The target is B5T-overexpressed gene protein.

Target sequence: MASPSKAVIVPGNGGGDVATHGWYGWVKKQLEQIPGFQCLAKNMPDPITARESIWLPFMETELQCDEKTIIIGHSSGAIAAMRYAEMHRVYAIVLVSAYTSDLGDENERASGYFSRPWQWEKIKANCPHIVQFGSADDPFLPWKEQQEVADRLEAKLYKFTDRGHFQNTEFHELISVVKSLLKVPA

Starting binder: SNMRKLLKQLLRIHRDDPRAVDLIRRALDSMDKRSIRAVYDYMRGNGMLTYMEIRIFERFLAQ

The two are predicted to dock like this:
Amino acid sequence: MASPSKAVIVPGNGGGDVATHGWYGWVKKQLEQIPGFQCLAKNMPDPITARESIWLPFMETELQCDEKTIIIGHSSGAIAAMRYAEMHRVYAIVLVSAYTSDLGDENERASGYFSRPWQWEKIKANCPHIVQFGSADDPFLPWKEQQEVADRLEAKLYKFTDRGHFQNTEFHELISVVKSLLKVPA
Amino acid sequence: SNMRKLLKQLLRIHRDDPRAVDLIRRALDSMDKRSIRAVYDYMRGNGMLTYMEIRIFERFLAQ
Repeated sequence: MASPSKAVIVPGNGGGDVATHGWYGWVKKQLEQIPGFQCLAKNMPDPITARESIWLPFMETELQCDEKTIIIGHSSGAIAAMRYAEMHRVYAIVLVSAYTSDLGDENERASGYFSRPWQWEKIKANCPHIVQFGSADDPFLPWKEQQEVADRLEAKLYKFTDRGHFQNTEFHELISVVKSLLKVPA
Repeated sequence: SNMRKLLKQLLRIHRDDPRAVDLIRRALDSMDKRSIRAVYDYMRGNGMLTYMEIRIFERFLAQ
């Protein structure tokens, strides 16, 4: 697999402007300083429900996620990244605050991502590098589900106890991971 | 608890709002319904909560 040429940030649902919310803009600016490397972060359509029938085509057509792309997905964006990787070859997925169920929530159920089993082996077959950031003190996501993702995908898991839902404004560990991925052949 | 985790997260997010900080710190100290409802009323009344945050508050306060 060729070296990655870009990263794409897929935000969490309901967070507002991707340019100013959380760490998204900060990470984009850091990664754009890497010569020959592009970083895209666009406001997603259907931003509250994040329906897979809308987000997955957008990732393919508007974000052009391909085999040279590192997809950085946060929360709903992590879920979208995993479903995308079931069907498409990508260089890497970097999952932040990933989970596996609709959490008993009608909006999560309506998104469509949780209506069928996860195809864990297809994700691994399509994606040679899987990294995950999770925090045990996330108020929305049970640790059991975050651990399940890491176990099933055999992700390189970075576990925290004090990062909540990763709504921080700087994310140095993520930058370090992406730079490390740029040095590793596929 | 999910409520305690949420209060700690809200404290970090709203650290520059002295009223929110005071209410959240009181709620973290006691974890009683009265103090948590005070946080909820203030923050919901000011449009400061997402739907998921509202659910955590309402689940706690309904117990």

All structures and binding outcomes here are computed predictions, not measurements.

Against the starting binder, which is the first parent, Leu6Tyr with Arg55Tyr is predicted to make a poorer binder. In the parent, Leu6 rests on target Pro139 and Arg55 forms a salt bridge with target Asp105. Tyrosine cannot supply that charge, but the variant has no reliable modelled position, and neither substitution can be blamed alone. Both are dropped.

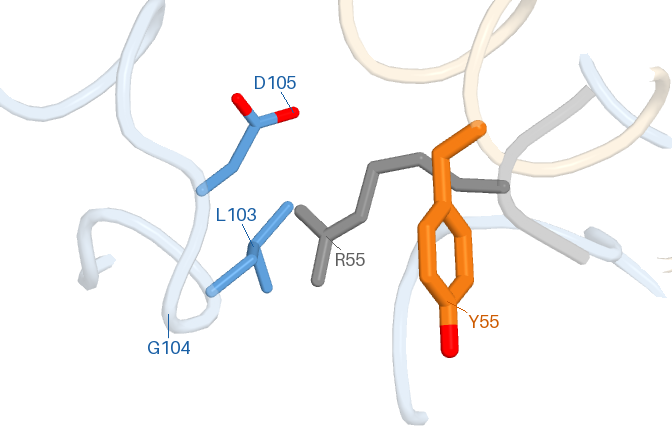
Arg55Tyr beside target Leu103, Gly104 and Asp105, with the old side chain gray, the new one orange and the target's residues blue. These views use one predicted model apiece and draw its polar contacts as dashes; only those that persist from model to model count as bonds in the text.

What Lys5Asn does, in the prediction, is leave binding about as it was. Asparagine gives up the lysine's hydrogen bond to the backbone of target Ala136 but still lies against target Asp137 and Pro139, which suggests that the bond is dispensable. The parent stays.

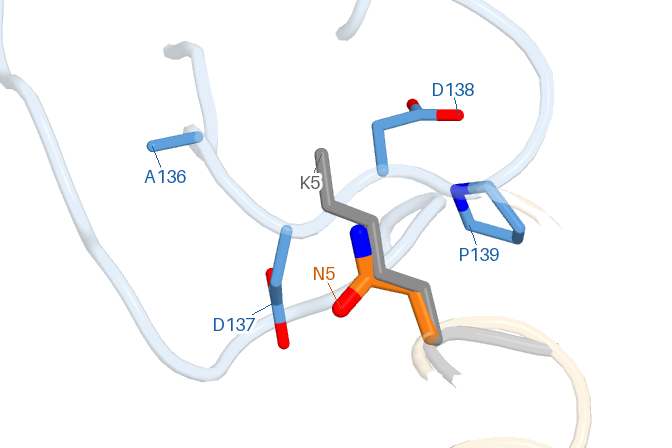
Lys5Asn beside target Ala136, Asp137, Asp138 and Pro139.

The Lys5Phe variant's predicted affinity sinks below the parent's. A rigid, nonpolar ring may fit poorly where the flexible lysine meets target Ala136, Asp137 and Pro139, although the new complex is too uncertain to confirm this. The substitution is not kept.

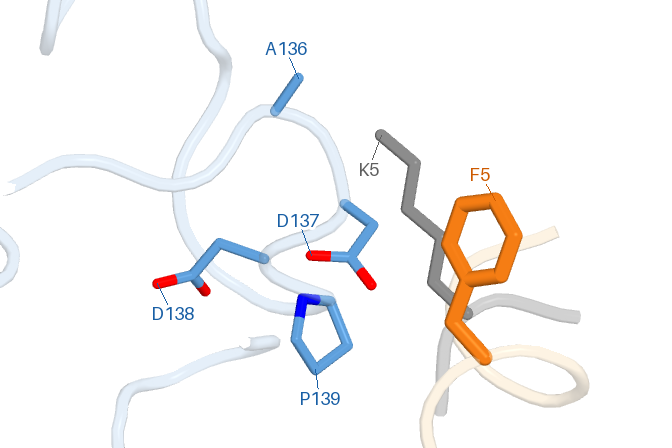
Lys5Phe with target residues Ala136 through Pro139.

On a quick pass, Lys5Asn with Ile13Val seems to help modelled binding. Binder Asn5 again lies against target Asp137 and Pro139, while Val13 settles against target Gln167, which the isoleucine only grazes. Binder Tyr51 also gains contact with target Asp105. Since Lys5Asn alone is neutral, the gain plausibly comes from the smaller valine's fit, by itself or together with the asparagine. This design becomes the parent.

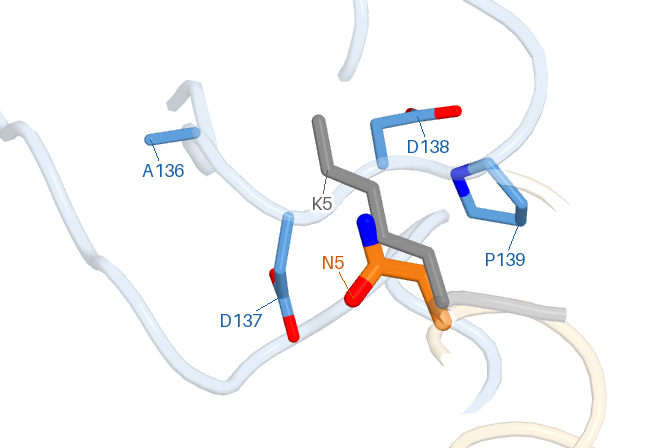
Lys5Asn, from the paired substitution, near target Ala136, Asp137 and Pro139.

Relative to the new parent, Leu6Arg is expected to bind far worse. The leucine offers a nonpolar surface to the ring of target Pro139, and a long, charged arginine probably suits that spot badly. The variant cannot be placed with confidence, so its contacts are unknown. Leucine stays.

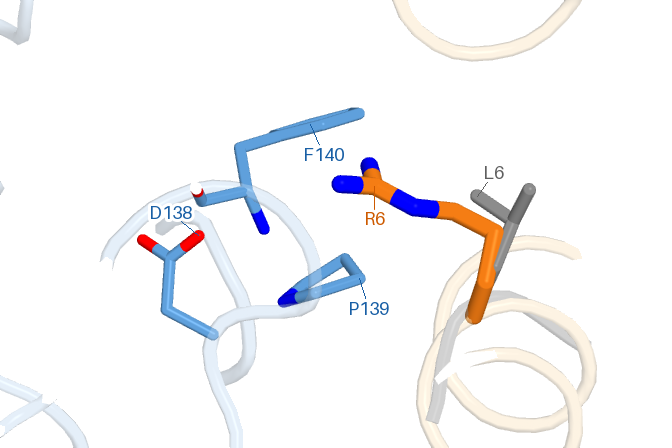
Leu6Arg laid onto the parent's pose, beside target Asp138, Pro139 and Phe140.

Against the parent, Asn5Tyr with Glu53Gln is predicted to make a much poorer binder. The parent's Asn5 touches target Asp137 and Pro139, and its Glu53 touches target Phe140; the variant yields no dependable arrangement. The result echoes phenylalanine at binder position 5, but the lost charge at position 53 could also matter. Neither change is kept.

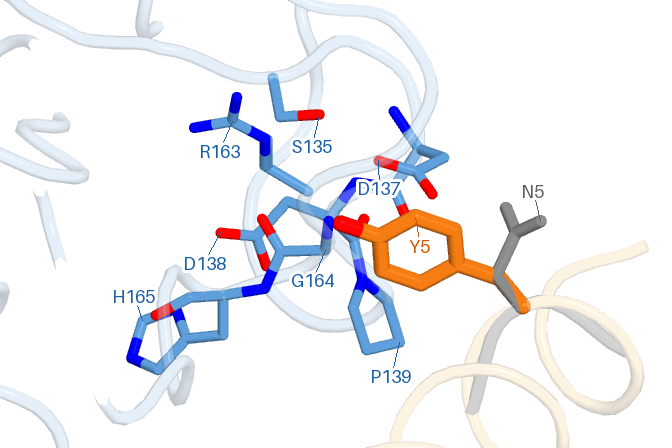
Asn5Tyr laid onto the parent's pose, with target residues including Asp137, Pro139 and His165.

What Ile56Phe does is boost predicted binding by a large margin. The isoleucine, on binder helix 4, touches target Pro139 and Phe140, whereas phenylalanine touches only Phe140, plausibly making a favorable pairing of aromatic rings. Elsewhere, binder Asn2 reaches target Pro139, binder Asn5 hydrogen-bonds to the backbone of target Asp137, and binder Tyr51 forms a backbone-to-backbone hydrogen bond with target Gly14. In exchange, binder Gln9 loses its contact with target Pro139 and its hydrogen bond to target Gln167, and Tyr51 leaves target Asp105. The benefit may therefore lie partly in how the whole binder sits. This design becomes the parent.

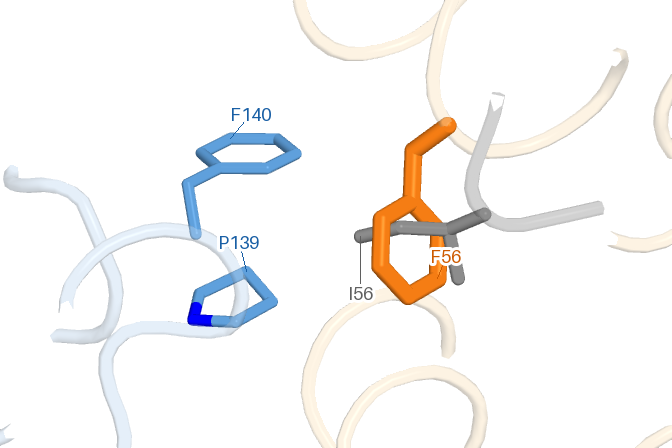
Ile56Phe beside target Pro139 and Phe140.

With Glu53Phe and Phe56Tyr together, computed affinity falls far below the parent's. Both new rings touch target Phe140, and binder Phe53 also reaches target His165 and Gln167. Other contacts form too, but binder Asn2 leaves target Pro139 and binder Asn5 loses its hold on target Asp137. Added packing apparently fails to make up for loosening the start of helix 1, though the two substitutions cannot be separated. Both are dropped.

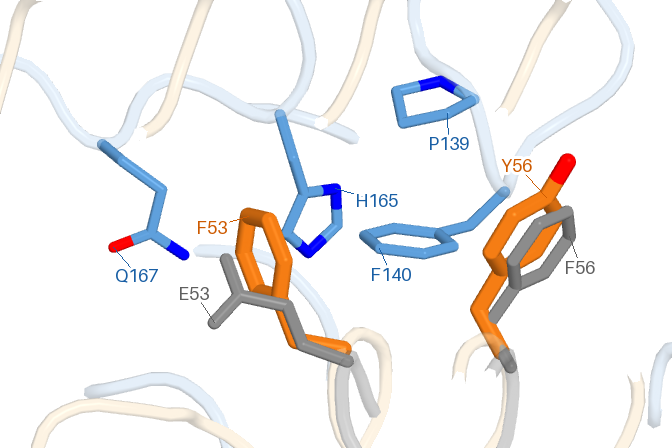
Glu53Phe and Phe56Tyr with target Pro139, Phe140, His165 and Gln167.

At a glance, Tyr51Asn seems to hurt modelled binding. Asparagine preserves the backbone hydrogen bond with target Gly14 and the contacts with target Gly14 and Ile48, but no longer reaches target Asn107. Binder Arg55 picks up that residue, apparently without replacing what the broad tyrosine ring provides. The parent keeps Tyr51.

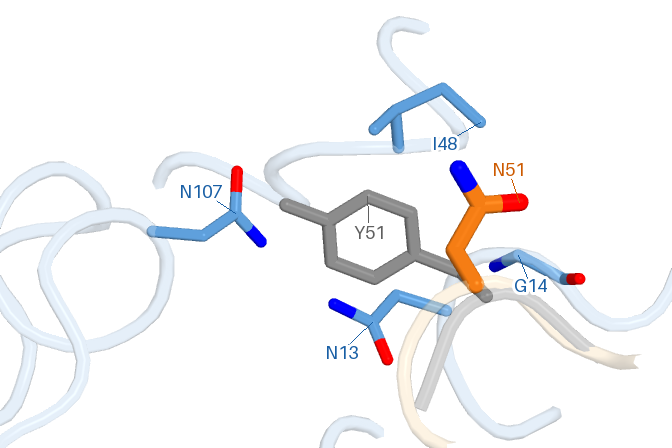
Tyr51Asn beside target Asn13, Gly14, Ile48 and Asn107.

Relative to the parent, Asn2Ile is predicted to bind far worse. Either side chain touches target Pro139, and binder Gln9 now does too, but binder Asn5 loses its hydrogen bond to the backbone of target Asp137. The branched, nonpolar isoleucine may nudge helix 1 out of its favored position. Asparagine stays.

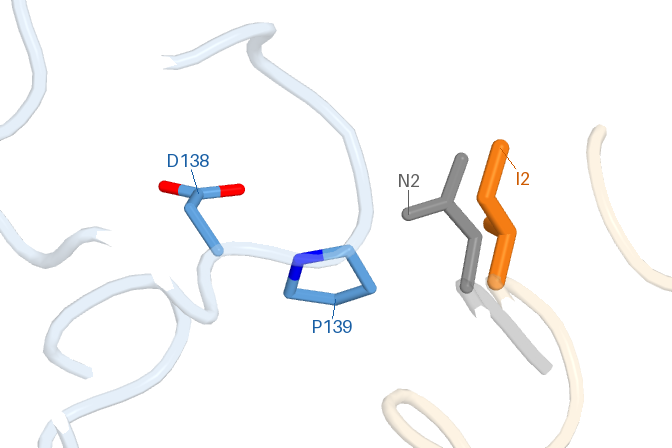
Asn2Ile beside target Asp138 and Pro139.

Against the parent, Asn5His with Thr50Ser is expected to give a much poorer binder. Histidine keeps the hydrogen bond to the backbone of target Asp137 and the packing against that residue and Pro139. In a binder loop, Thr50 only brushes target Gly14, Gly15, His21 and Gln167, and serine brushes just Gly14 and Gln167. These small differences do not explain so large a loss. The parent stands.

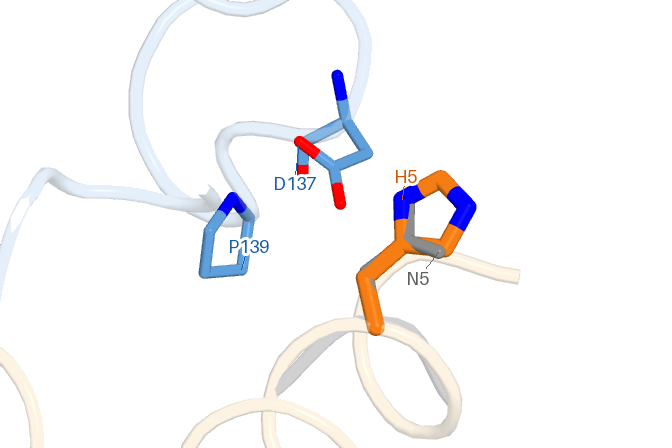
Asn5His beside target Asp137 and Pro139.

What Arg19Glu does, basically, is leave computed binding as it was. Neither side chain at this position on binder helix 2 makes lasting contact with the target, which probably explains why even a charge reversal is tolerated. It is not carried forward.

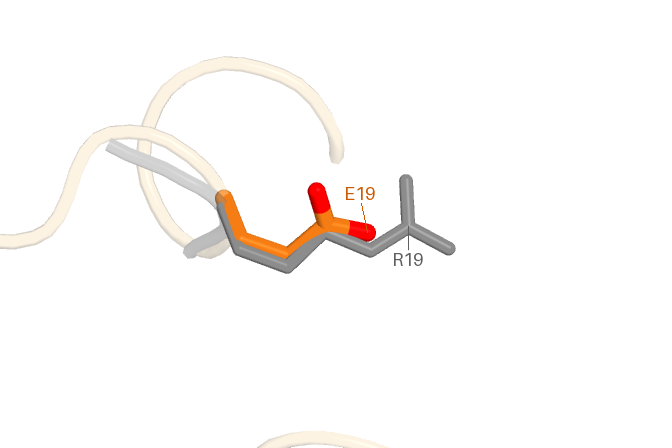
Arg19Glu, with no target residue close enough to be drawn.

The predicted affinity of the design carrying Arg12Lys and Val13Ala drops far below the parent's. On binder helix 1, Arg12 makes a salt bridge with target Asp137 and a hydrogen bond to the backbone of target Asp162. Lysine keeps only the hydrogen bond, perhaps because its single amino group cannot span both partners as arginine's forked tip does. Alanine loses the valine's contact with target Gln167, and binder Tyr51 stops packing against target Gly14. Any of these losses could contribute, and both substitutions are dropped.

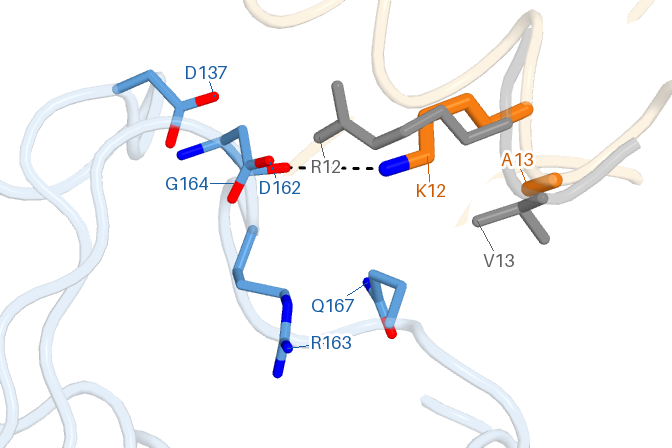
Arg12Lys and Val13Ala with target Asp137, Asp162, Arg163, Gly164 and Gln167.

In brief, Arg12Leu with Arg55Lys seems to hurt modelled binding severely. Leucine loses both of the arginine's polar links, to target Asp137 and Asp162, while binder Lys55 only skims target Asp105 where arginine forms a salt bridge. Losing charge pairs on both helices is a likely cause, though their shares are unknown. The parent keeps both arginines.

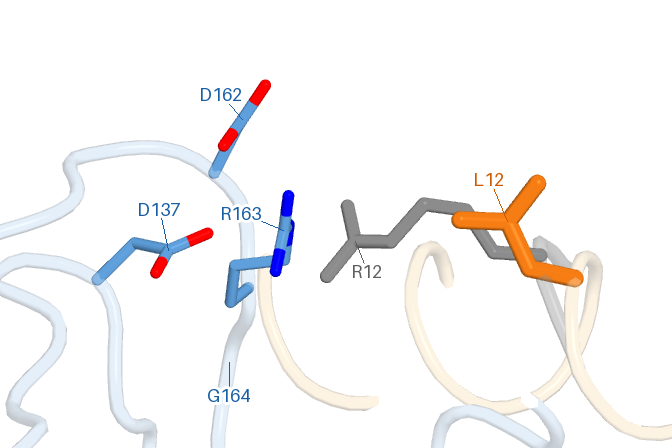
Arg12Leu beside target Asp137, Asp162, Arg163 and Gly164.

Relative to the parent, Phe56Asp is expected to bind far worse. Aspartate still touches target Phe140, but a small, charged group is probably a poor partner for that nonpolar ring. Binder Asn2 also leaves target Pro139, and binder Asn5 loses its hydrogen bond to target Asp137, undoing contacts that arrive with Phe56. Phenylalanine stays.

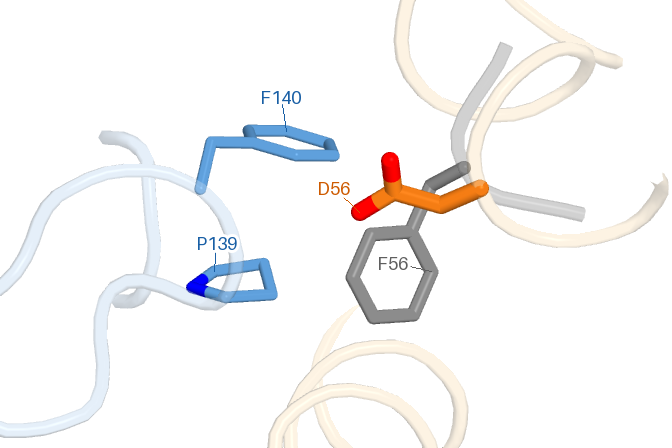
Phe56Asp beside target Pro139 and Phe140.

Against the parent, Tyr51Asn with Arg59Asn is predicted to leave a much poorer binder. Binder Asn51 still touches target Gly14 but loses the backbone hydrogen bond there, along with the contacts to target Ile48 and Asn107. On helix 4, binder Asn59 gives up the arginine's salt bridge with target Asp105. The drop exceeds that of Tyr51Asn alone, which suggests that Arg59 contributes, directly or by steadying the helix against the target. Neither substitution is kept.

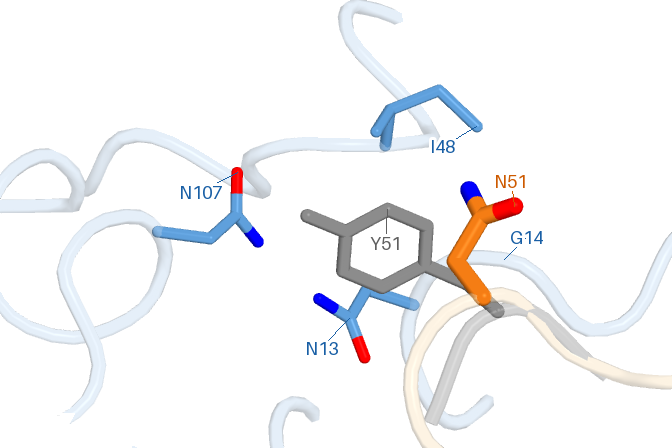
Tyr51Asn, from the paired substitution, near target Asn13, Gly14, Ile48 and Asn107.

The best design overall carries Lys5Asn, Ile13Val and Ile56Phe. Its interface is modelled with confidence, and it is predicted to bind far better than the starting binder.

Final binder: SNMRNLLKQLLRVHRDDPRAVDLIRRALDSMDKRSIRAVYDYMRGNGMLTYMEIRFFERFLAQ

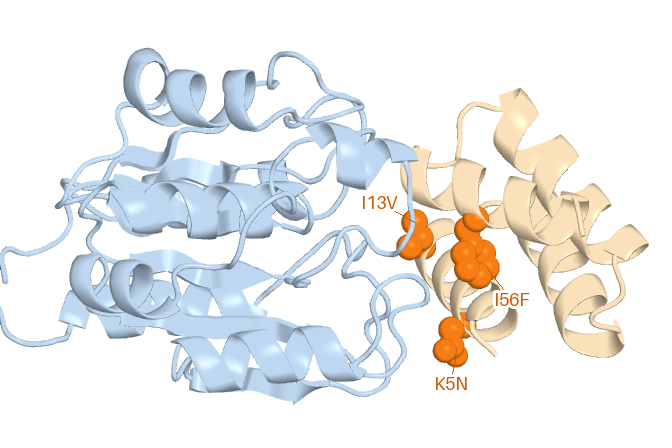
The final complex, with the target pale blue, the binder pale orange and the side chains changed by Lys5Asn, Ile13Val and Ile56Phe as orange spheres.

The predictions favor a binder whose helices 1 and 4 cover the target loop bearing Pro139 and Phe140, with polar contacts around that nonpolar patch. On binder helix 4, the clearest preference is phenylalanine at position 56, which joins Met52 and Glu53 against target Phe140. Tyrosine at binder position 51 spans target Gly14, Ile48 and Asn107, and arginines at binder positions 55 and 59 pair with target Asp105.

On binder helix 1, the favored set is small, polar asparagines at positions 2 and 5 and leucine at 6, all against target Pro139, with Asn5 bonded to the backbone of target Asp137. Binder Gln9 bonds to the backbone of target His165, binder Arg12 links target Asp137 and Asp162, and a compact valine at binder position 13 meets target Gln167.

Single substitutions in the binder argue against isoleucine at position 2, phenylalanine at 5, arginine at 6, asparagine at 51 and aspartate at 56. Paired substitutions warn, less specifically, against other rings at position 5, against Phe53 with Tyr56, and against replacing the interface arginines, even with lysine. Extra contacts are a poor guide when they come at the cost of the hydrogen bond from binder Asn5 to target Asp137.